The site on the MyTH4 domain of human unconventional myosin-XV poses a problem of mixed chemistry. Its helices place hydrophobic side chains beside charged and polar ones, and any polar group that a partner strips of water needs something in return. The partner here is a helical minibinder of 68 residues.

Target sequence: MLTVPLRTPLTQLPAEHHAEAVSIFKLILRFMGDPHLHGARENIFGNYIVQKGLAVPELRDEILAQLANQVWHNHNAHNAERGWLLLAACLSGFAPSPCFNKYLLKFVSDYGRNGFQAVCQHRLMQAMGRAQQQGSGAARTLPPTQLEWTATY

Starting binder: MSKLELIELYKELGFSKEQKEMIEDLLDASDQFERVFKKVVEKIKKSGKKKDGDEVFDLIFREFEKSQ

Modelled complex:
């Protein structure tokens, strides 16, 4: 878990996406740690992060890796729960690459708590099934609805 | 938009510290957010009406959501 902004991506990214990876990490930190980010603004802010992964497939592994990194050994229960919420929201929209898939499945299975293990496992398997059938273009075209955010359980 | 222009704008709109920081993170991360932000600001300036800072902040987020 990092407490300061990234300087470089966590994954192997083309240089053209490095600035985006750094900016996304700042948004993840704010989503997880800002106590005034709630309600409709929370959903809009979180959906921007999900939409970035939907729109830029090259960033999907990086976004998922950044979230896994921030929830791992995060002793702030509220902050960690928000990280798991955002991870579950991302998995409703897109899958990791085949290379990252097994790592992420093991991670959510080993460390998922408070219902997030089952939710993330289920969404990961659904996203992988879509990706296998139609490739990377099989991701959802729209971010999670407000009901999907509130029904994440 | 220059740093000085943003500082004056935040004063005119009455944004809290938290609102400024959230706006700046999104401006850094998103060209689309910047386009929406500029459009909303121009519209408010042309209307000549004073707006409550919280109303403007919420309007920016609603317009950003629509642009997605």
């Amino acid at each position: 878990m990092l407490t300061v902004p990234l300087r470089t991506p966590l994954t192997q990214l083309p240089a053209e996406h490095h600035a985006e990876a750094v900016s996304i990490f700042k948004l993840i930190l704010r989503f997880m740690g800002d106590p005034h980010l709630h309600g409709a603004r929370e959903n809009i802010f979180g959906n921007y992060i999900v939409q970035k992964g939907l729109a830029v497939p090259e960033l999907r592994d990086e976004i998922l890796a950044q979230l896994a990194n921030q929830v791992w050994h995060n002793h702030n229960a509220h902050n960690a729960e928000r990280g798991w919420l955002l991870l579950a929201a991302c998995l409703s929209g897109f899958a990791p690459s085949p290379c990252f898939n097994k790592y992420l499945l093991k991670f959510v299975s080993d460390y998922g708590r408070n219902g997030f293990q089952a939710v993330c496992q289920h969404r990961l398997m659904q996203a992988m099934g879509r990706a296998q059938q139609q490739g990377s273009g099989a991701a959802r075209t729209l971010p999670p609805t407000q009901l999907e955010w509130t029904a994440t359980y | 938009m220059s740093k000085l222009e943003l500082i004056e704008l935040y004063k005119e709109l009455g944004f809290s510290k938290e609102q400024k920081e959230m706006i700046e993170d999104l401006l850094d991360a998103s060209d689309q957010f910047e386009r929406v932000f500029k459009k909303v600001v121009e519209k408010i300036k042309k209307s000549g009406k004073k707006k409550d800072g919280d109303e403007v902040f919420d309007l920016i987020f609603r317009e950003f959501e629509k642009s997605q």

All structures and binding outcomes here are computed predictions, not measurements. The starting binder, our initial lead, has no reliably modelled position on the target.

## Tyrosine at 21

Consider tyrosine in place of the binder's Glu21, which leaves predicted binding just as poor. Trading a charge for a ring on helix 2 yields no dependable complex, so there are no contacts to interpret. The starting design stays.

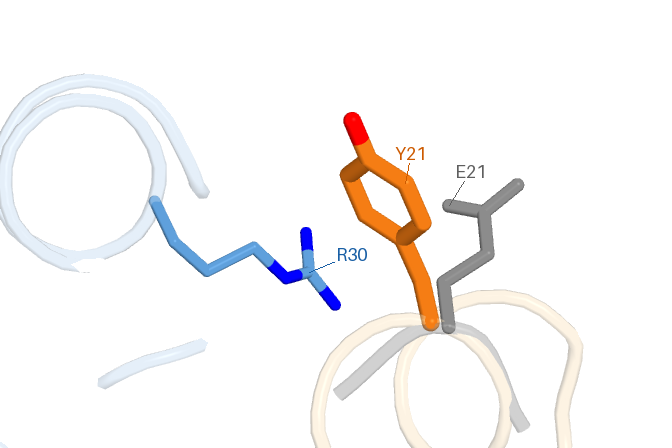
Tyrosine (orange) in place of Glu21 (gray), with the target's Arg30 in blue. Each close-up shows one of several predicted models, with close polar atoms joined by dashes; the text follows the consensus of the predictions, so the two can differ.

## Arginine at 22, asparagine at 32, leucine at 61

With arginine in place of Met22, asparagine in place of Gln32 and leucine in place of Phe61, the mutant is predicted to roughly equal the current lead. Despite changes to helices 2, 3 and 4, its placement remains uncertain, and it is set aside.

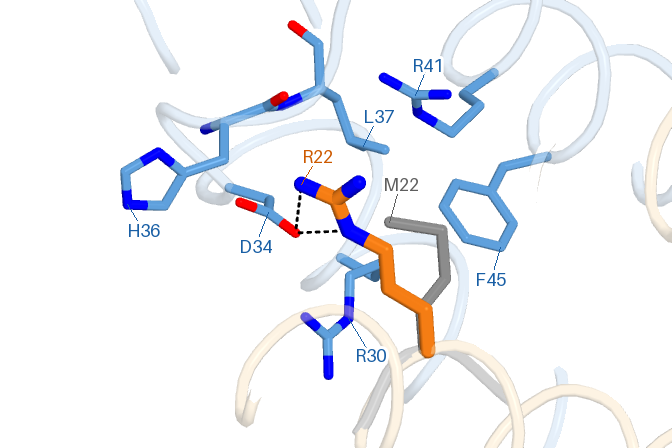
Arginine in place of Met22, with target Arg30, Asp34 and His36.

## Aspartate at 19, arginine at 22, leucine at 61

With aspartate in place of Gln19, arginine in place of Met22 and leucine in place of Phe61, predicted affinity moves sharply upward. A defined complex appears. On helix 2, Arg22 forms a salt bridge to target Asp34 and a hydrogen bond to target His36, although it also lies against the target's like-charged Arg30. On helix 4, Leu61 rests on target Arg41 and Ile44.

Asp19 has no steady partner, so the contacts do not explain why this mutant differs so much from the previous one. All three substitutions go forward, sharing the credit.

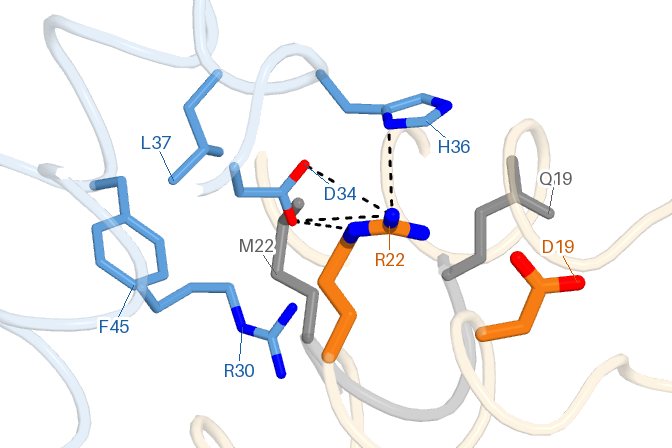
Arginine in place of Met22 and aspartate in place of Gln19, with target Arg30, Asp34 and His36.

## Tryptophan at 58

Consider tryptophan in place of Asp58, which tends to leave predicted binding alone. This helix 4 position gives up a salt bridge to target Arg41 for packing against target Ala40, Arg41 and Ile44. Gain and loss may cancel, and Asp58 stays.

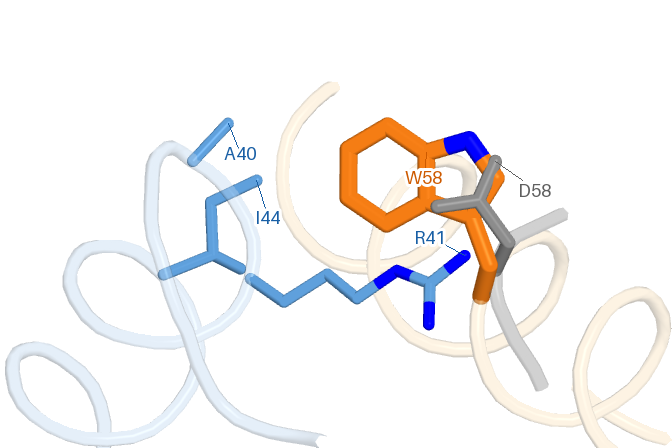
Tryptophan in place of Asp58, with target Ala40, Arg41 and Ile44.

## Tryptophan at 64

Against the current lead, tryptophan in place of Phe64 is predicted to bind better. Near the end of helix 4, phenylalanine touches target Tyr48, whereas tryptophan reaches target Ile44 as well. The larger ring probably buries more surface, and it is kept.

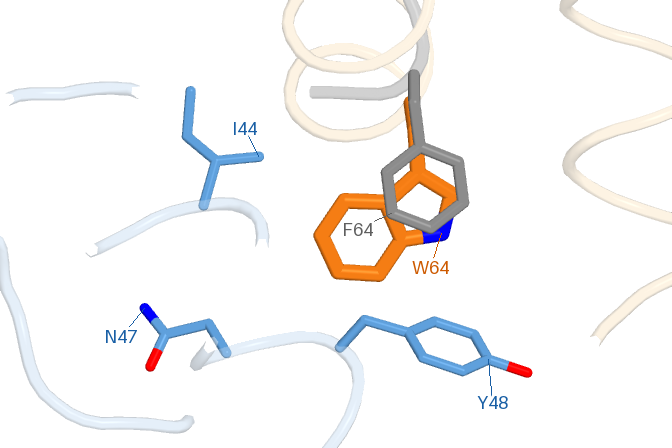
Tryptophan in place of Phe64, with target Ile44, Asn47 and Tyr48.

## Tyrosine at 22

With tyrosine in place of Arg22, predicted affinity rises. The salt bridge to target Asp34 goes, but the ring lies against the target's Arg30, Asp34, Leu37, Arg41 and Phe45, with hydrogen bonds to Asp34 and the Leu37 backbone. Tyrosine plausibly suits this spot by supplying a polar tip without putting positive charge beside arginines.

The binder also shifts, losing some packing by its Phe33 and Phe57, while its Asp19 and Glu21 gain salt bridges to target Arg41 and Arg30, respectively. This becomes the current lead.

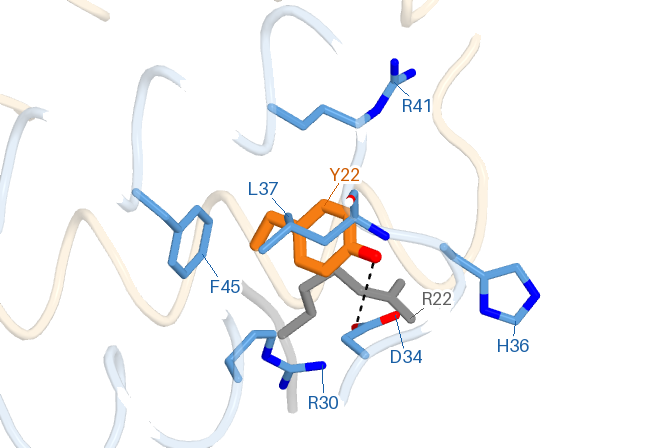
Tyrosine in place of Arg22, with target Arg30, Asp34, Leu37, Arg41 and Phe45.

## Glutamate at 28

Consider glutamate in place of Asp28, which makes little difference to predicted binding. Neither acid on helix 2 holds a steady target contact in this comparison, so the extra reach seems to buy nothing. Aspartate remains.

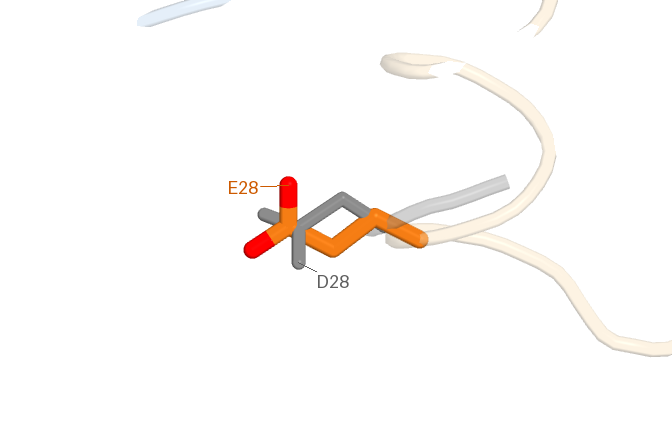
Glutamate in place of Asp28, with no target residue near enough to draw.

## Tryptophan at 57, tyrosine at 61

Compared with the current lead, tryptophan in place of Phe57 plus tyrosine in place of Leu61 gives better predicted binding. Both sit on helix 4. Trp57 covers target Arg41 and Ile44, as phenylalanine does. Tyr61 keeps leucine's contacts with target Ala40, Asn43 and Ile44, and extends to target Gln146, hydrogen bonding to its backbone. The pair is carried forward, though this mutant alone cannot apportion the gain.

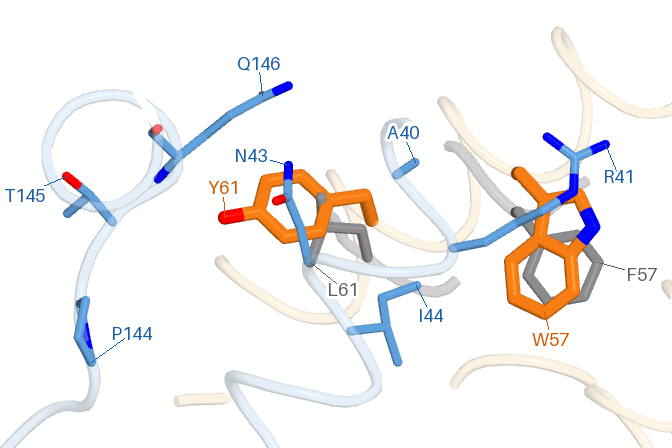
Tyrosine in place of Leu61 and tryptophan in place of Phe57, with target Arg41, Asn43, Ile44 and Gln146.

## Glutamine at 25

With glutamine in place of Asp25, computed affinity hardly moves. Salt bridges from helix 2 to target Lys26 and Arg30 give way to a hydrogen bond with that arginine and packing against target Leu27 and Phe45. It looks like an even exchange, and Asp25 stays.

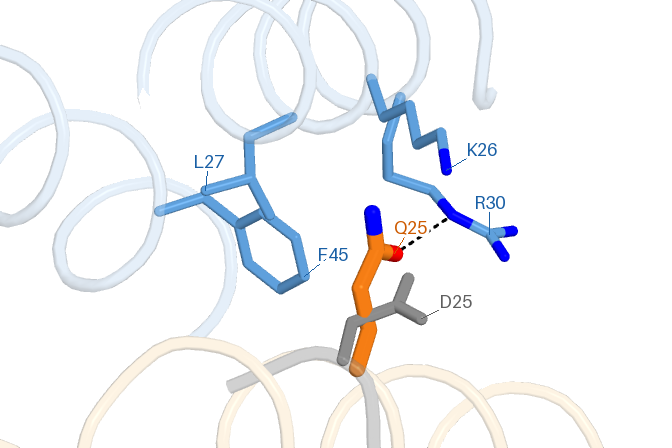
Glutamine in place of Asp25, with target Lys26, Leu27, Arg30 and Phe45.

## Leucine at 57, phenylalanine at 64

Consider leucine in place of Trp57 with phenylalanine in place of Trp64, a pairing that worsens predicted binding. Residue 57 leaves target Arg41 and Ile44 for target His36, while Phe64 keeps target Tyr48 and adds Ile44. The binder shifts and loses the salt bridges from its Asp19 and Glu21, which may account for the decline. Neither substitution is kept.

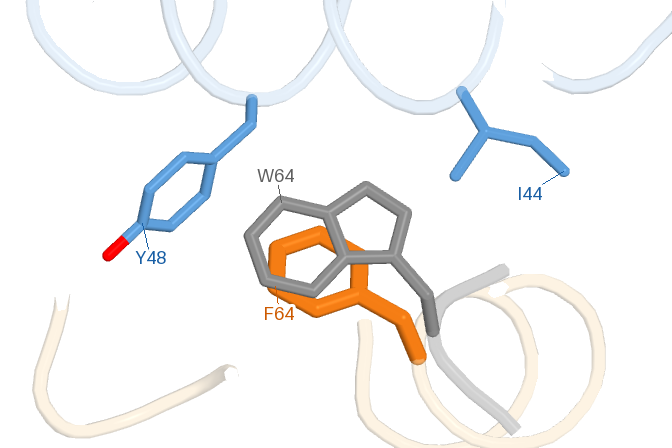
Phenylalanine in place of Trp64, with target Ile44 and Tyr48 and the old binder overlaid on the new pose.

## Phenylalanine at 64

Against the current lead, phenylalanine in place of Trp64 alone is predicted to be far worse. The smaller ring meets target Asn47 and Gln51 instead of Tyr48, and the binder's Phe33 loses target Ile44. Tryptophan's bulk appears to help seat this end of the interface, and it stays.

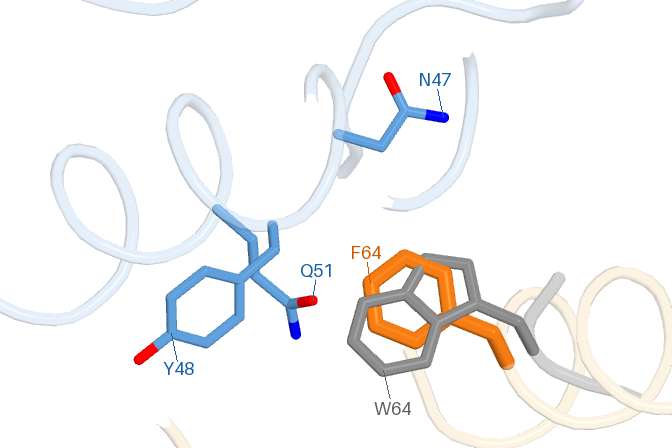
Phenylalanine in place of Trp64, with target Asn47, Tyr48 and Gln51.

## Leucine at 57, phenylalanine at 64, glutamine at 65

With leucine in place of Trp57, phenylalanine in place of Trp64 and glutamine in place of Glu65, predicted affinity falls steeply. The binder can no longer be placed reliably. Glu65 only grazes target Thr145 and Gln146, so its contacts hardly explain why this trio fares worse than the earlier pair. The current lead stands.

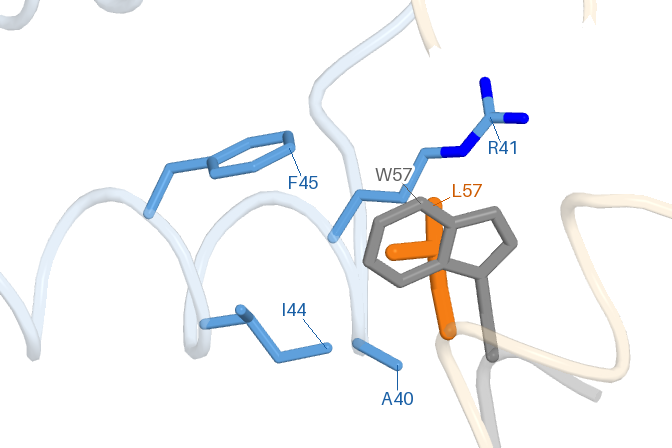
Leucine in place of Trp57, with target Ala40, Arg41, Ile44 and Phe45.

## Isoleucine at 30

Consider isoleucine in place of the binder's Ser30, which greatly weakens predicted binding. The serine sits in the loop between helices 2 and 3, against target Tyr48, and the mutant has no trustworthy docking. A bulky, branched side chain may crowd that contact or distort the turn. Serine is retained.

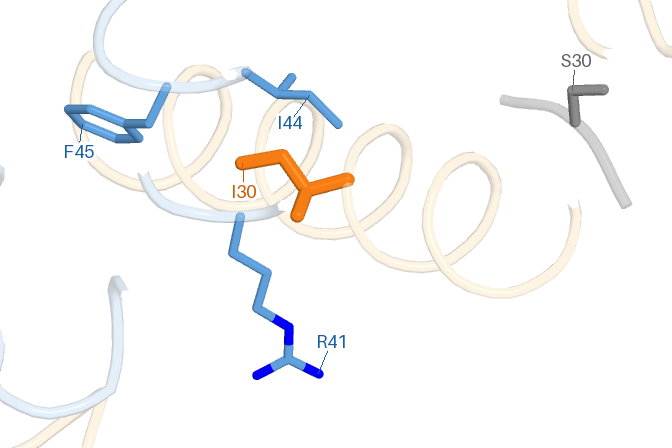
Isoleucine in place of Ser30, with target Arg41, Ile44 and Phe45 and the old binder overlaid on the new pose.

## Phenylalanine at 57

Relative to the current lead, phenylalanine in place of Trp57 is predicted to bind better. It keeps target Arg41 and releases Ile44, while the binder's Phe33 gains target Tyr48 and its Asp28 pairs with target Lys26. The smaller ring may let the helices settle more comfortably, and the reversion is adopted. Only Tyr61 now distinguishes this design from the lead that first carried Tyr22, so the gain over that design belongs to Tyr61.

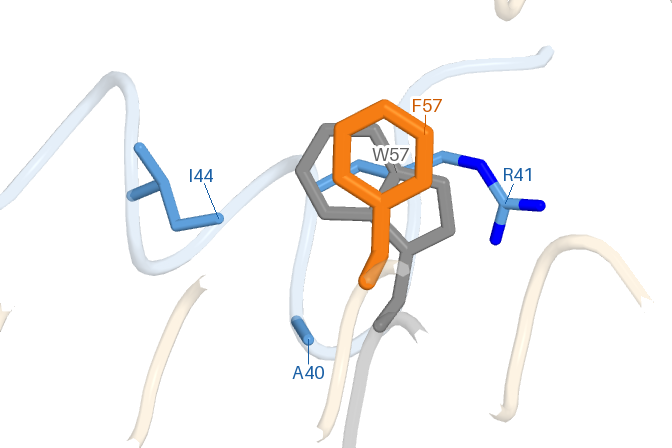
Phenylalanine in place of Trp57, with target Ala40, Arg41 and Ile44.

## Isoleucine at 51

With isoleucine in place of the binder's Lys51, modelled affinity stays about level. Neither side chain engages the target steadily from this loop, which probably explains the indifference. Lysine stays.

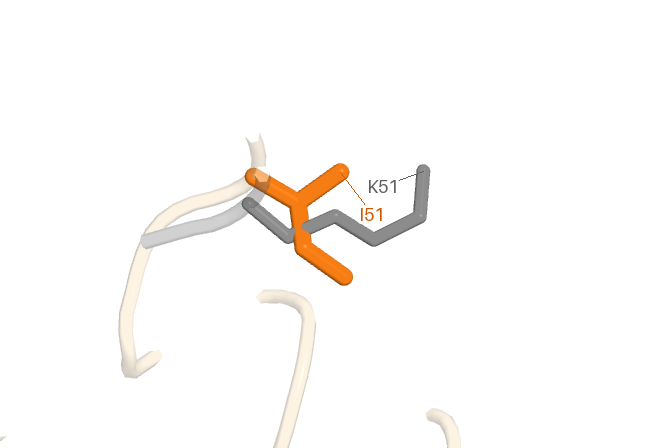
Isoleucine in place of Lys51, with no target residue close enough to show.

## Proline at 31, leucine at 57, phenylalanine at 64

Consider proline in place of Asp31, leucine in place of Phe57 and phenylalanine in place of Trp64, which together worsen predicted binding. Position 31, on helix 3, has no stable target contact either way. Leu57 only brushes target Arg41, and Phe64 swaps target Asn47 for Ile44 while keeping Tyr48. The binder's Phe33 loses target Ile44 and Tyr48. Looser packing is a plausible cause, but no single substitution can be blamed, and all are dropped.

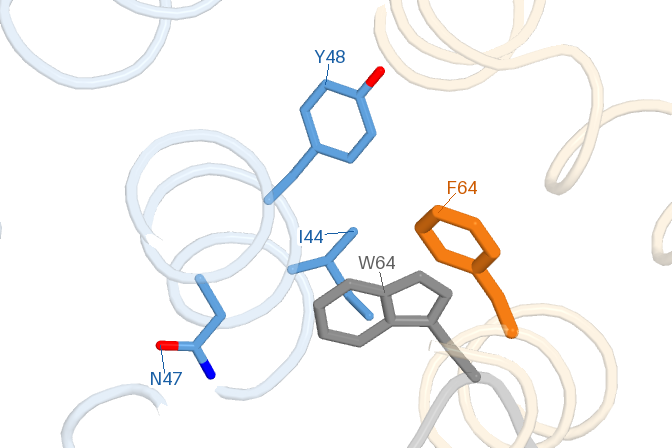
Phenylalanine in place of Trp64, with target Ile44, Asn47 and Tyr48.

## Serine at 18

Against the current lead, serine in place of Glu18 is predicted to be about equivalent. Glutamate on helix 2 leans on target His36, which serine scarcely reaches, suggesting that the contact contributes little. Glu18 stays.

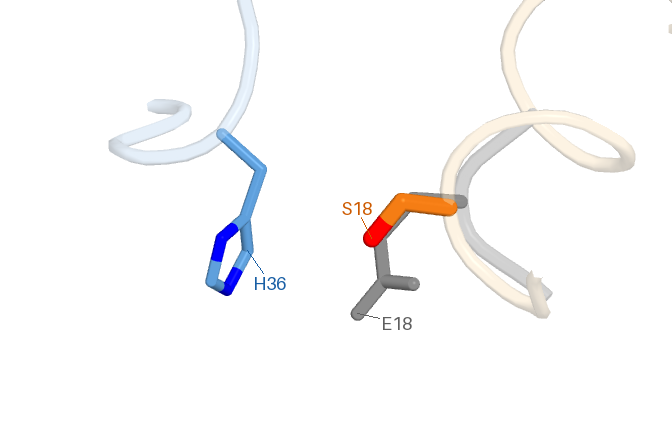
Serine in place of Glu18, with target His36.

## What the target asks of a binder

The best design carries Asp19, Tyr22, Tyr61 and Trp64 as its changes from the start. It is predicted to bind far better than the starting binder, with a confidently modelled interface.

Final binder: MSKLELIELYKELGFSKEDKEYIEDLLDASDQFERVFKKVVEKIKKSGKKKDGDEVFDLIYREWEKSQ

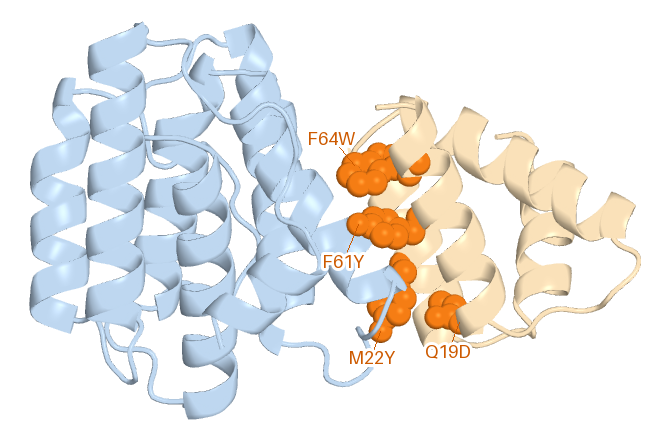
The final complex, with the target pale blue, the binder pale orange and side chains that differ from the start as orange spheres.

The predictions favor covering the target's Ile44, Phe45 and Tyr48 with hydrophobic side chains, including the binder's Leu26, Phe33 and Ile60, and using polar aromatics where that surface meets hydrogen bonding groups. Tyrosine at 22 bonds to target Asp34 and the Leu37 backbone. Tyrosine at 61 lies on target Asn43 and Ile44 and, in the final model, bonds to Asn47. Tryptophan at 64 covers target Asn47 and Tyr48, while phenylalanine suits 57, against target Arg41.

Around this core, binder acids at 19, 21, 25, 28 and 54 meet the target's Lys26, Arg30 and Arg41, although glutamine serves about as well at 25. The predictions argue against arginine rather than tyrosine at 22, shrinking 64 to phenylalanine, enlarging 57 to tryptophan, and replacing the small serine at 30 with bulky isoleucine.